User: The target is a bacterial response regulator with CheY-like receiver, AAA-type ATPase and DNA-binding domains, though the sequence may cover only one of them.
Target sequence: MMENKKILIVDDEPPILRLLSQVFTKAGYEVFTAENARDALKIIEENNIMVMFFDLNMPVMNGMELCKRVKSIKPMSIIYAITGYASLFELSECLDVGFEDYFKKPVNVSTLLKTAESAFEKVNRWKKM
Starting binder, the first reference: NPPLTEEELEALQDRWRPILYRQNRARFASLGVHEPSPEHEAFIKREAEANIEGRVRKYRAEVAAAAQ

Predicted structure:
Amino acid sequence: MMENKKILIVDDEPPILRLLSQVFTKAGYEVFTAENARDALKIIEENNIMVMFFDLNMPVMNGMELCKRVKSIKPMSIIYAITGYASLFELSECLDVGFEDYFKKPVNVSTLLKTAESAFEKVNRWKKM
Amino acid sequence: NPPLTEEELEALQDRWRPILYRQNRARFASLGVHEPSPEHEAFIKREAEANIEGRVRKYRAEVAAAAQ
């Protein structure tokens, strides 16, 4: 069975998008990038993307608001937060809006790669039920 | 900040649990399962508890690393 290996990265900093896009592309994923929530929503609408990484601190619509909206229309999606600040209290807020987990900047590439692999395994487990 | 006490960590887990159960039920609903079977309910709970266990393990590792 073919796996859906599409990843969306949303961050308003282009160097971060370029770095993460290169990392995930080299690992064999089909990578989509967006610099803001509006473009992210369009990409999500046009593509069946199950695994996503959102920066929390974005202008106009932040990553919390974006995650809440995406989870309301696509509950099967697995969405991770990337943040410059992290605590267990902030994690509880991330969970409440629908994030699967959070990661502190600067991001650890090997951690993100393991996370993506785990996320697709989770999607497969749920589909087999 | 000092590490969480075991009581505080357990309280966070109790706060996370209903959130994760709700999210996992929504996942099955999106797959067309609107009346979950006992097997689906067991899976929902098992996945949520595994998630909580992983977060606690990650936290304890971070505390241990910071203590060095």
Every structure and outcome here is computed, not measured, so any effect on binding is a prediction read from models. Take L12M, on helix 1. Any binding benefit from it?

Model: No predicted benefit, and no harm; the reference stays. L12 packs on the target's L88, and M12 does the same. Both side chains are nonpolar and similar in size, which probably explains the tie.

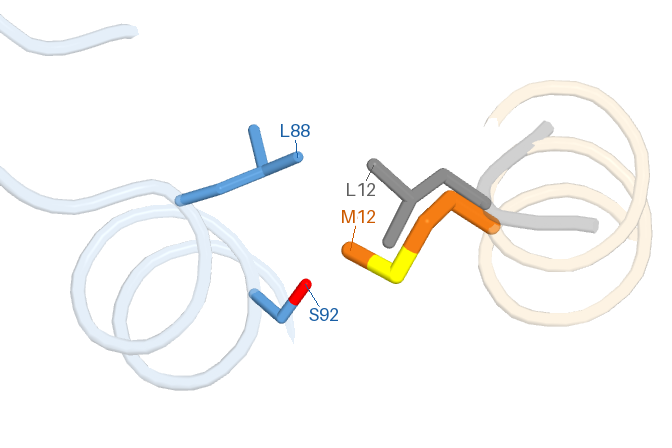
L12M on the binder, with the old side chain in gray, the new one in orange and target residues L88 and S92 in blue. Only one of the repeated predictions is pictured each time, with dashes for its possible hydrogen bonds; the text goes by what most predictions agree on, which may be fewer bonds.

User: Now L20A, R22N and E47L together; the first two sit on helix 1, the third on helix 2. Is it true, as my colleague thinks, that this variant binds the target more poorly than the reference?

Model: Yes, your colleague is right: predicted binding is far weaker, and the reference stays. In the reference, L20 packs on target L95, R22 only grazes D96, and E47 forms a salt bridge with R125 while packing on W126. The variant has no reliable modelled pose, so its new contacts can't be read. Losing the E47 charge opposite R125 may contribute, but the three replacements can't be separated.

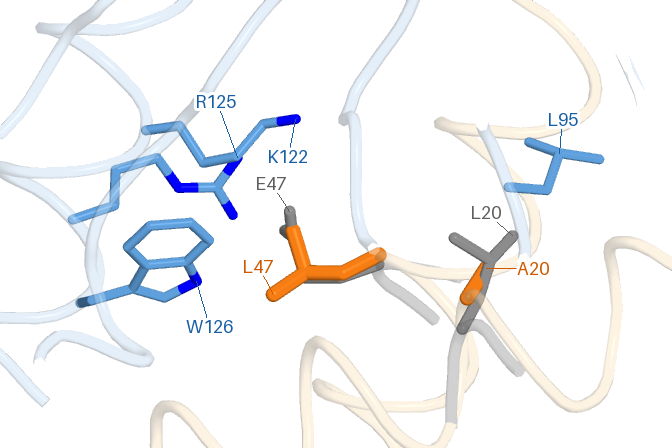
L20A and E47L on the binder, near target residues L95, K122, R125 and W126.

User: Could you tell me whether Q23H, on helix 1, improves the binder's affinity for the target?

Model: Yes, affinity is predicted to improve, and the Q23H variant becomes the reference. The Q23 side chain hydrogen-bonds to the backbone of target L95. H23 keeps that bond, adds one to the backbone of D96, and packs on G98. The likely reason is that histidine is still polar enough for the backbone while its ring offers more surface for packing.

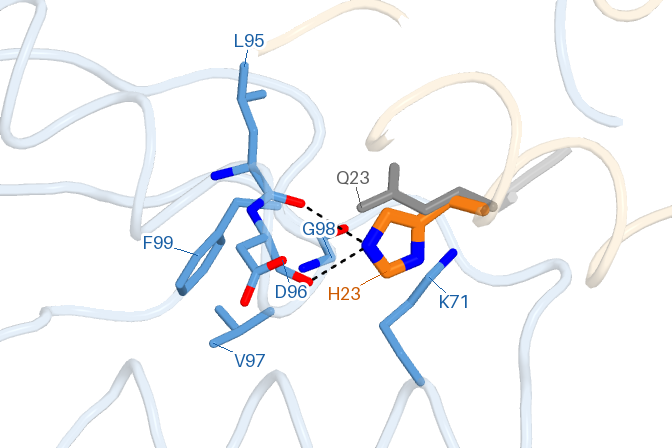
Q23H on the binder, near target residues K71, L95, D96, V97, G98 and F99.

User: Next, R22P on helix 1 with F43Y and R55N on helix 2. Would this variant outcompete the reference for the target?

Model: No, it would plausibly lose, and by a large predicted margin; the reference stays. There, R22 forms a salt bridge with target D96, F43 packs on R125, W126 and M129, and R55 pairs with D101, hydrogen-bonds to the backbone of E100 and packs on L91. The variant gives no trustworthy pose. Proline tends to disrupt a helix, a plausible cause, though the other two replacements may share the blame.

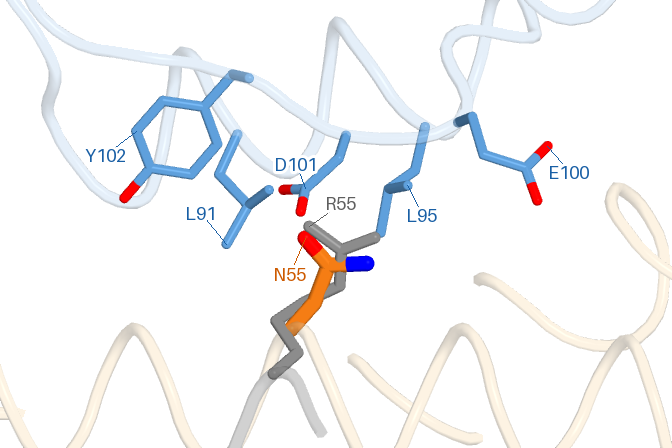
R55N on the binder, near target residues L91, L95, E100, D101 and Y102.

User: Claim: the H40Q variant, changed on helix 2, is a better binder than the reference. Agree or disagree?

Model: Disagree; the two are predicted to be about equal, so the reference stays. The H40 side chain hydrogen-bonds to the backbone of target M129 and also packs on that residue. Q40 keeps the hydrogen bond but not the packing. Since both side chains are polar and neutral, keeping the bond may be enough.

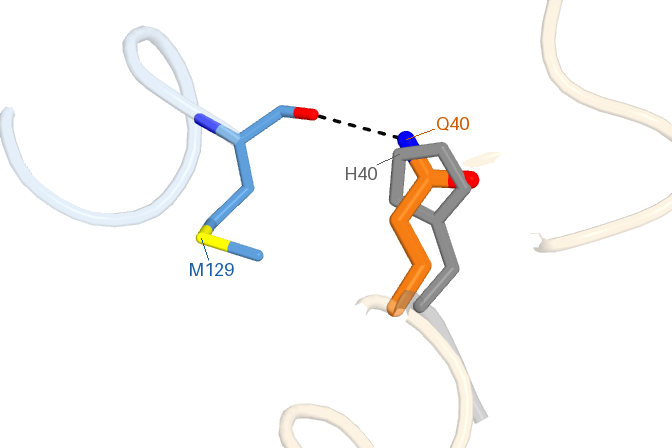
H40Q on the binder, near target residue M129.

User: Any binding benefit from I19V on helix 1 combined with H40D on helix 2?

Model: None. The pair is a predicted liability, and a large one; the reference stays. I19 packs on target L95 and D96, whereas the smaller V19 reaches only L95. D40 has no steady contact, so both of H40's links to M129 go. W16 also loses its packing on L88 and S92, while R15 gains a salt bridge with D96. Lost contact surface is a likely factor, but neither replacement can be singled out.

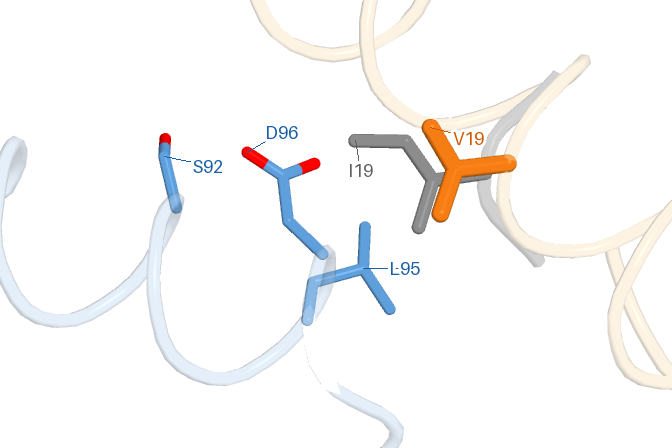
I19V on the binder, near target residues S92, L95 and D96.

User: My colleague thinks R27H, on helix 1, with K58E and Y59W, on helix 2, binds more poorly than the reference. Is that so?

Model: Yes, that matches the prediction, which is far weaker binding; the reference stays. R27 forms a salt bridge with target E100 and packs on M76 and W126, despite the like charges of K71 and K122 nearby. H27 keeps only the packing. K58 has a marginal contact with Y102 that E58 loses, while W59 packs on L88 as Y59 does. The missing E100 salt bridge is a reasonable suspect, not a proven one, among three replacements.

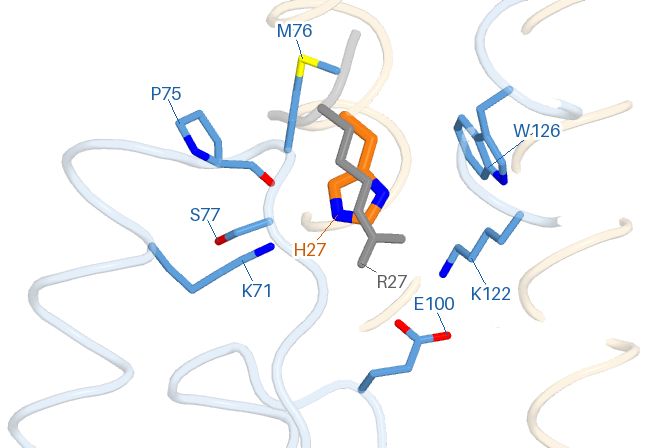
R27H on the binder, near target residues K71, P75, M76, S77, E100, K122 and W126.

User: Does N24L, on helix 1, improve affinity for the target?

Model: No, predicted affinity drops sharply, and the reference stays. N24 packs on target W126, and so does L24. Elsewhere, H40 loses its hydrogen bond to the M129 backbone, while R27 is no longer close to the like charge of K122. These contacts don't account for so large a fall. What they do show is that touching W126 with a greasier side chain isn't sufficient here.

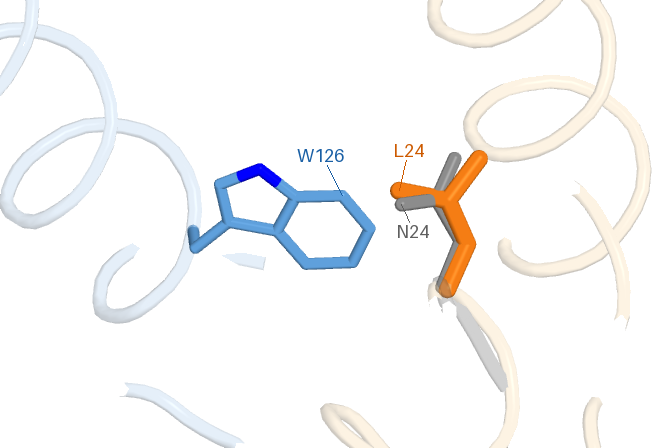
N24L on the binder, near target residue W126.

User: Would the S30I variant, changed on helix 1, outcompete the reference?

Model: Plausibly not: it is predicted to lose heavily, and the reference stays. S30 packs on target P75; I30 packs on both P75 and M76. K58 gains a hydrogen bond to the Y102 backbone as H40 loses its bond to that of M129. Contact gains alone would suggest the opposite result, so the contacts leave it unexplained. Isoleucine's extra bulk may be costly in this spot.

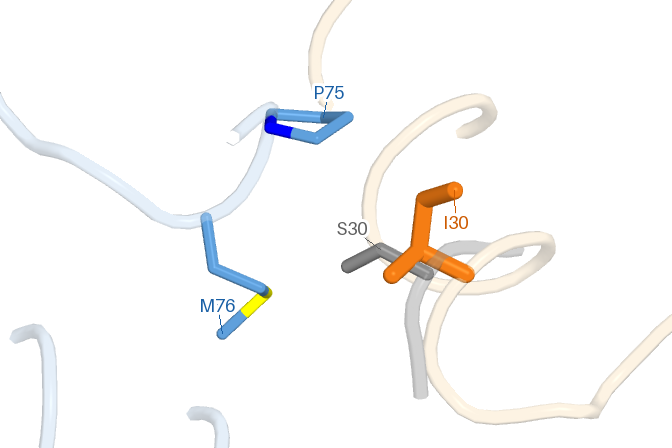
S30I on the binder, near target residues P75 and M76.

User: Claim: L4M in the N-terminal loop, F28L on helix 1 and K58A on helix 2 together make a better binder than the reference. Agree or disagree?

Model: Agree; it is predicted to bind better, and this variant becomes the reference. M4 packs on target L88, which L4 only grazed. L28 still packs on W126 and M129, as F28 did. A58 gives up a marginal contact with Y102. Nearby, I44 now packs on W126 and E47 hydrogen-bonds to it, though H40 loses its bond to the M129 backbone. The added contacts around W126 fit the gain, but credit can't be divided among the three.

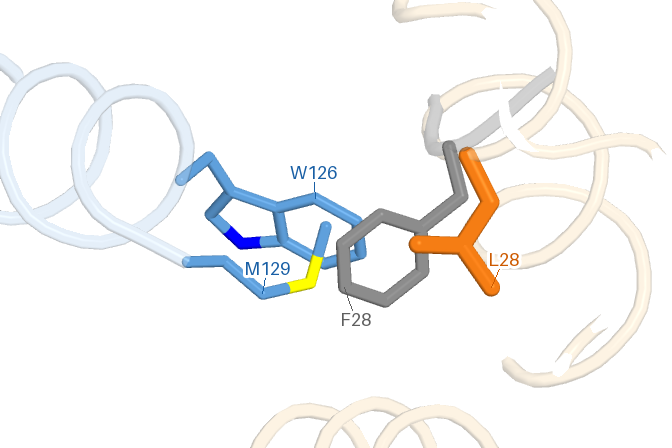
F28L on the binder, near target residues W126 and M129.

User: Any binding benefit from L12I with L31R, both on helix 1?

Model: No predicted benefit, no harm; the reference stays. I12 packs on target L88 like L12. L31 packs on M76 and W126, while R31 keeps M76, trades W126 for K127, and hydrogen-bonds to the K127 backbone. L28 loses M129, and I44 and E47 lose their W126 contacts. The new polar contact may offset the lost packing.

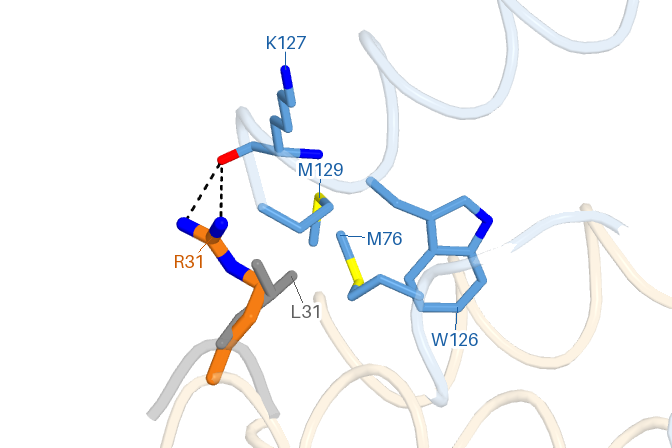
L31R on the binder, near target residues M76, W126, K127 and M129.

User: Here are R27E and S30T on helix 1 with R55N on helix 2. Does this variant bind more poorly than the reference, as my colleague believes?

Model: Yes, far more poorly by prediction; the reference stays. R27 pairs with target E100, hydrogen-bonds to the P75 backbone, and packs on M76 and W126. S30 packs on P75. R55 pairs with D101, hydrogen-bonds to the Y102 backbone, and packs on L88, L91 and Y102. No dependable pose shows what replaces all this. R27E puts a negative charge where E100 had a positive partner, a possible cause, but the effects remain entangled.

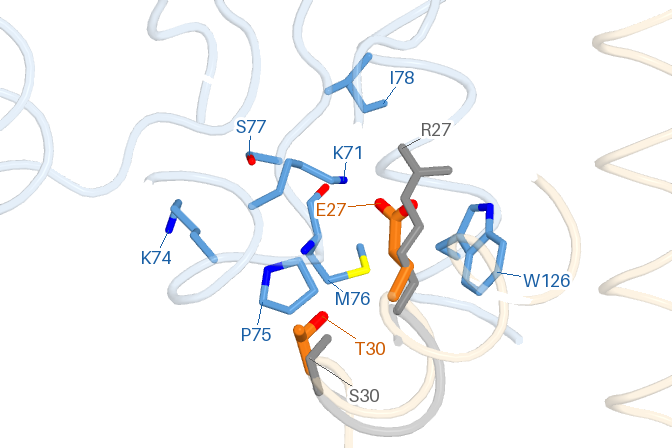
R27E and S30T, with the variant laid onto the earlier design's pose, near target residues K71, K74, P75, M76, S77, I78 and W126.

User: I'd like to know whether L20K, on helix 1, improves affinity.

Model: No, predicted affinity holds steady, and the reference stays. L20 only brushes target L95. K20 packs on it and hydrogen-bonds to the E100 backbone, but N51 loses its own bond to that backbone. One polar contact seems to replace another, consistent with the tie.

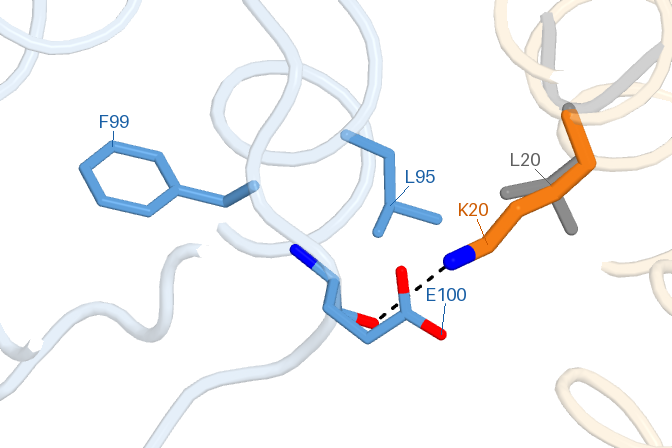
L20K on the binder, near target residues L95, F99 and E100.

User: Would R27Q, on helix 1, outcompete the reference?

Model: No, it would plausibly lose; the predicted drop is clear, and the reference stays. Q27 still packs on target M76 and W126, but loses R27's salt bridge with E100 and its hydrogen bond to the P75 backbone. With nothing else changed, this suggests that arginine's charge and polar reach outweigh the nearby like charges of K71 and K122.

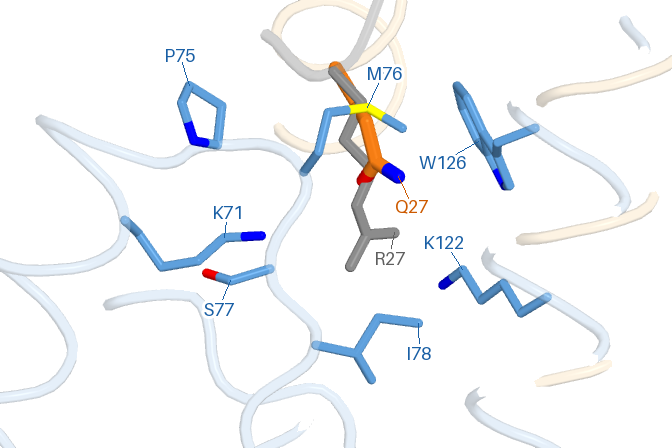
R27Q on the binder, near target residues K71, P75, M76, S77, I78, K122 and W126.

User: Claim: I19M and R22Y on helix 1, plus R55A on helix 2, give a better binder than the reference. Agree or disagree?

Model: Disagree; it is predicted to bind far worse, and the reference stays. M19 keeps target D96 but loses L95. Y22 drops R22's salt bridge with D96, and A55 makes none of R55's contacts with L88, L91, D101 and Y102. R15 picks up D96 and S92, yet H23 loses its bond to the L95 backbone. Two charged partnerships vanish, which probably hurts, though the shares are unknown.

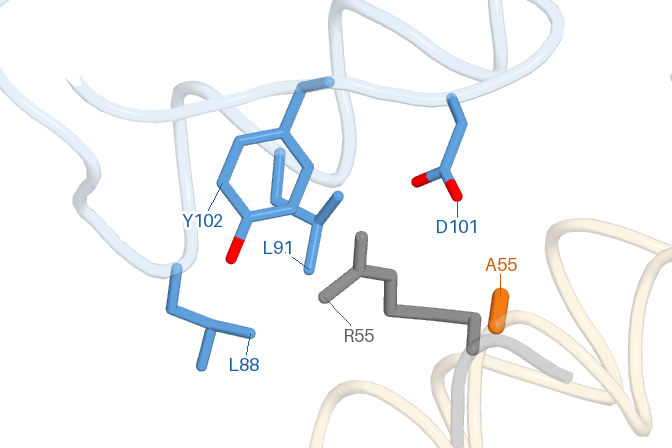
R55A on the binder, near target residues L88, L91, D101 and Y102.

User: Any binding benefit from E47D with R55E, both on helix 2?

Model: None; it is a predicted liability, and the reference stays. E47 pairs with target R125 and both packs on and hydrogen-bonds to W126. D47 pairs with K122 instead and only packs on W126. E55 keeps L91 but sits close to the like charge of D101, where R55 had a salt bridge. That repulsion is a likely contributor, though E47D may add to the loss.

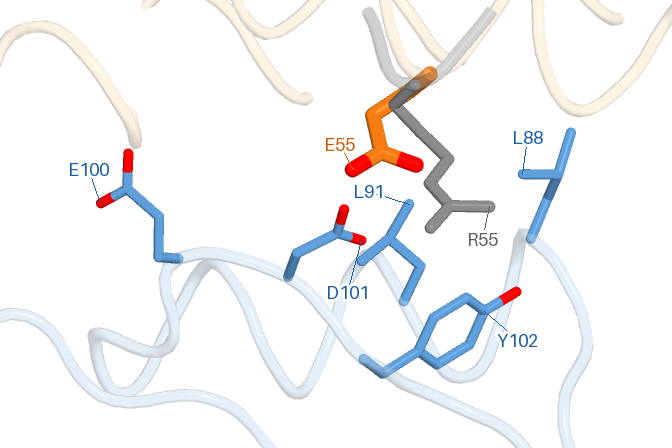
R55E on the binder, near target residues L88, L91, E100, D101 and Y102.

User: And N51H with R55I, both on helix 2: does my colleague have it right that this variant binds more poorly than the reference?

Model: No, it is predicted to bind more strongly, and it becomes the reference. N51 hydrogen-bonds to target E100, backbone and side chain; H51 keeps the backbone bond and packs on the residue. I55 gives up R55's salt bridge with D101 and its bond to the Y102 backbone, but packs on L91 and L95. A nonpolar side chain suits those leucines, a plausible reason, though the two replacements aren't separated.

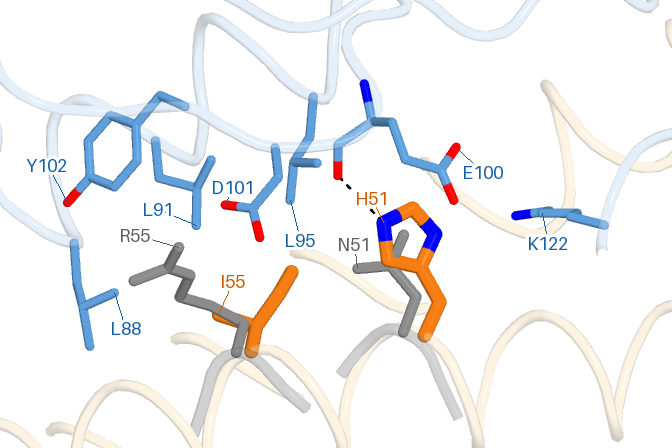
N51H and R55I on the binder, near target residues L88, L91, L95, E100, D101, Y102 and K122.

User: Which design stands as the overall best, and what does this target want from a binder?

Model: The N51H and R55I variant is the overall best, predicted to be far better than the start. It carries L4M, Q23H, F28L, N51H, R55I and K58A.
Final binder: NPPMTEEELEALQDRWRPILYRHNRARLASLGVHEPSPEHEAFIKREAEAHIEGIVRAYRAEVAAAAQ

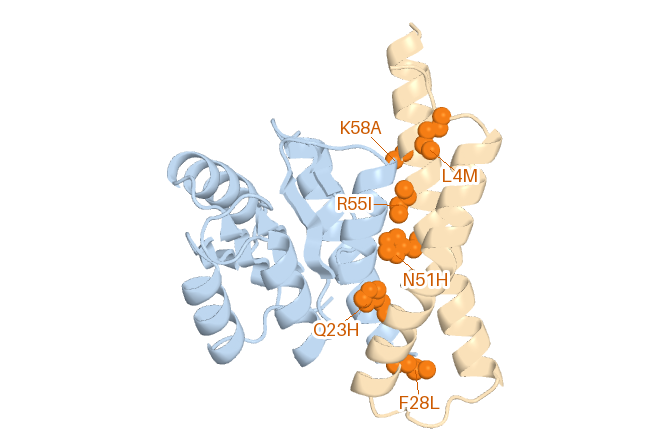
The whole final complex, with the target in pale blue, the binder in pale orange and the side chains that differ from the start as orange spheres.

The predictions favor a nonpolar face against target L88, L91 and L95, built from M4, L12, W16, I19, I55 and Y59. Position 12 accepts leucine or methionine, and probably isoleucine. Position 55 seems to want either a long arginine or a nonpolar side chain with enough reach; asparagine, alanine and glutamate appear only in losing combinations.

Around W126 and M129, they favor L28, L31, F43 and I44, with E47 opposite R125. More grease is not always better, though: N24 and S30 are best left alone, since N24L and S30I each fare far worse by themselves.

Polar side chains matter at the edges. H23 is the clearest gain, reaching the L95 and D96 backbone. R27 should stay arginine, and R22, which pairs with D96, is probably worth keeping. H51 suits E100, though its gain came alongside R55I. Positions 20 and 40 tolerate some change: L20K and H40Q are neutral.

Avoid proline within the helices, negative charge near D101, and trading away R27's polar contacts for packing alone. The proline and D101 warnings are tentative, because those replacements were modelled only in combination.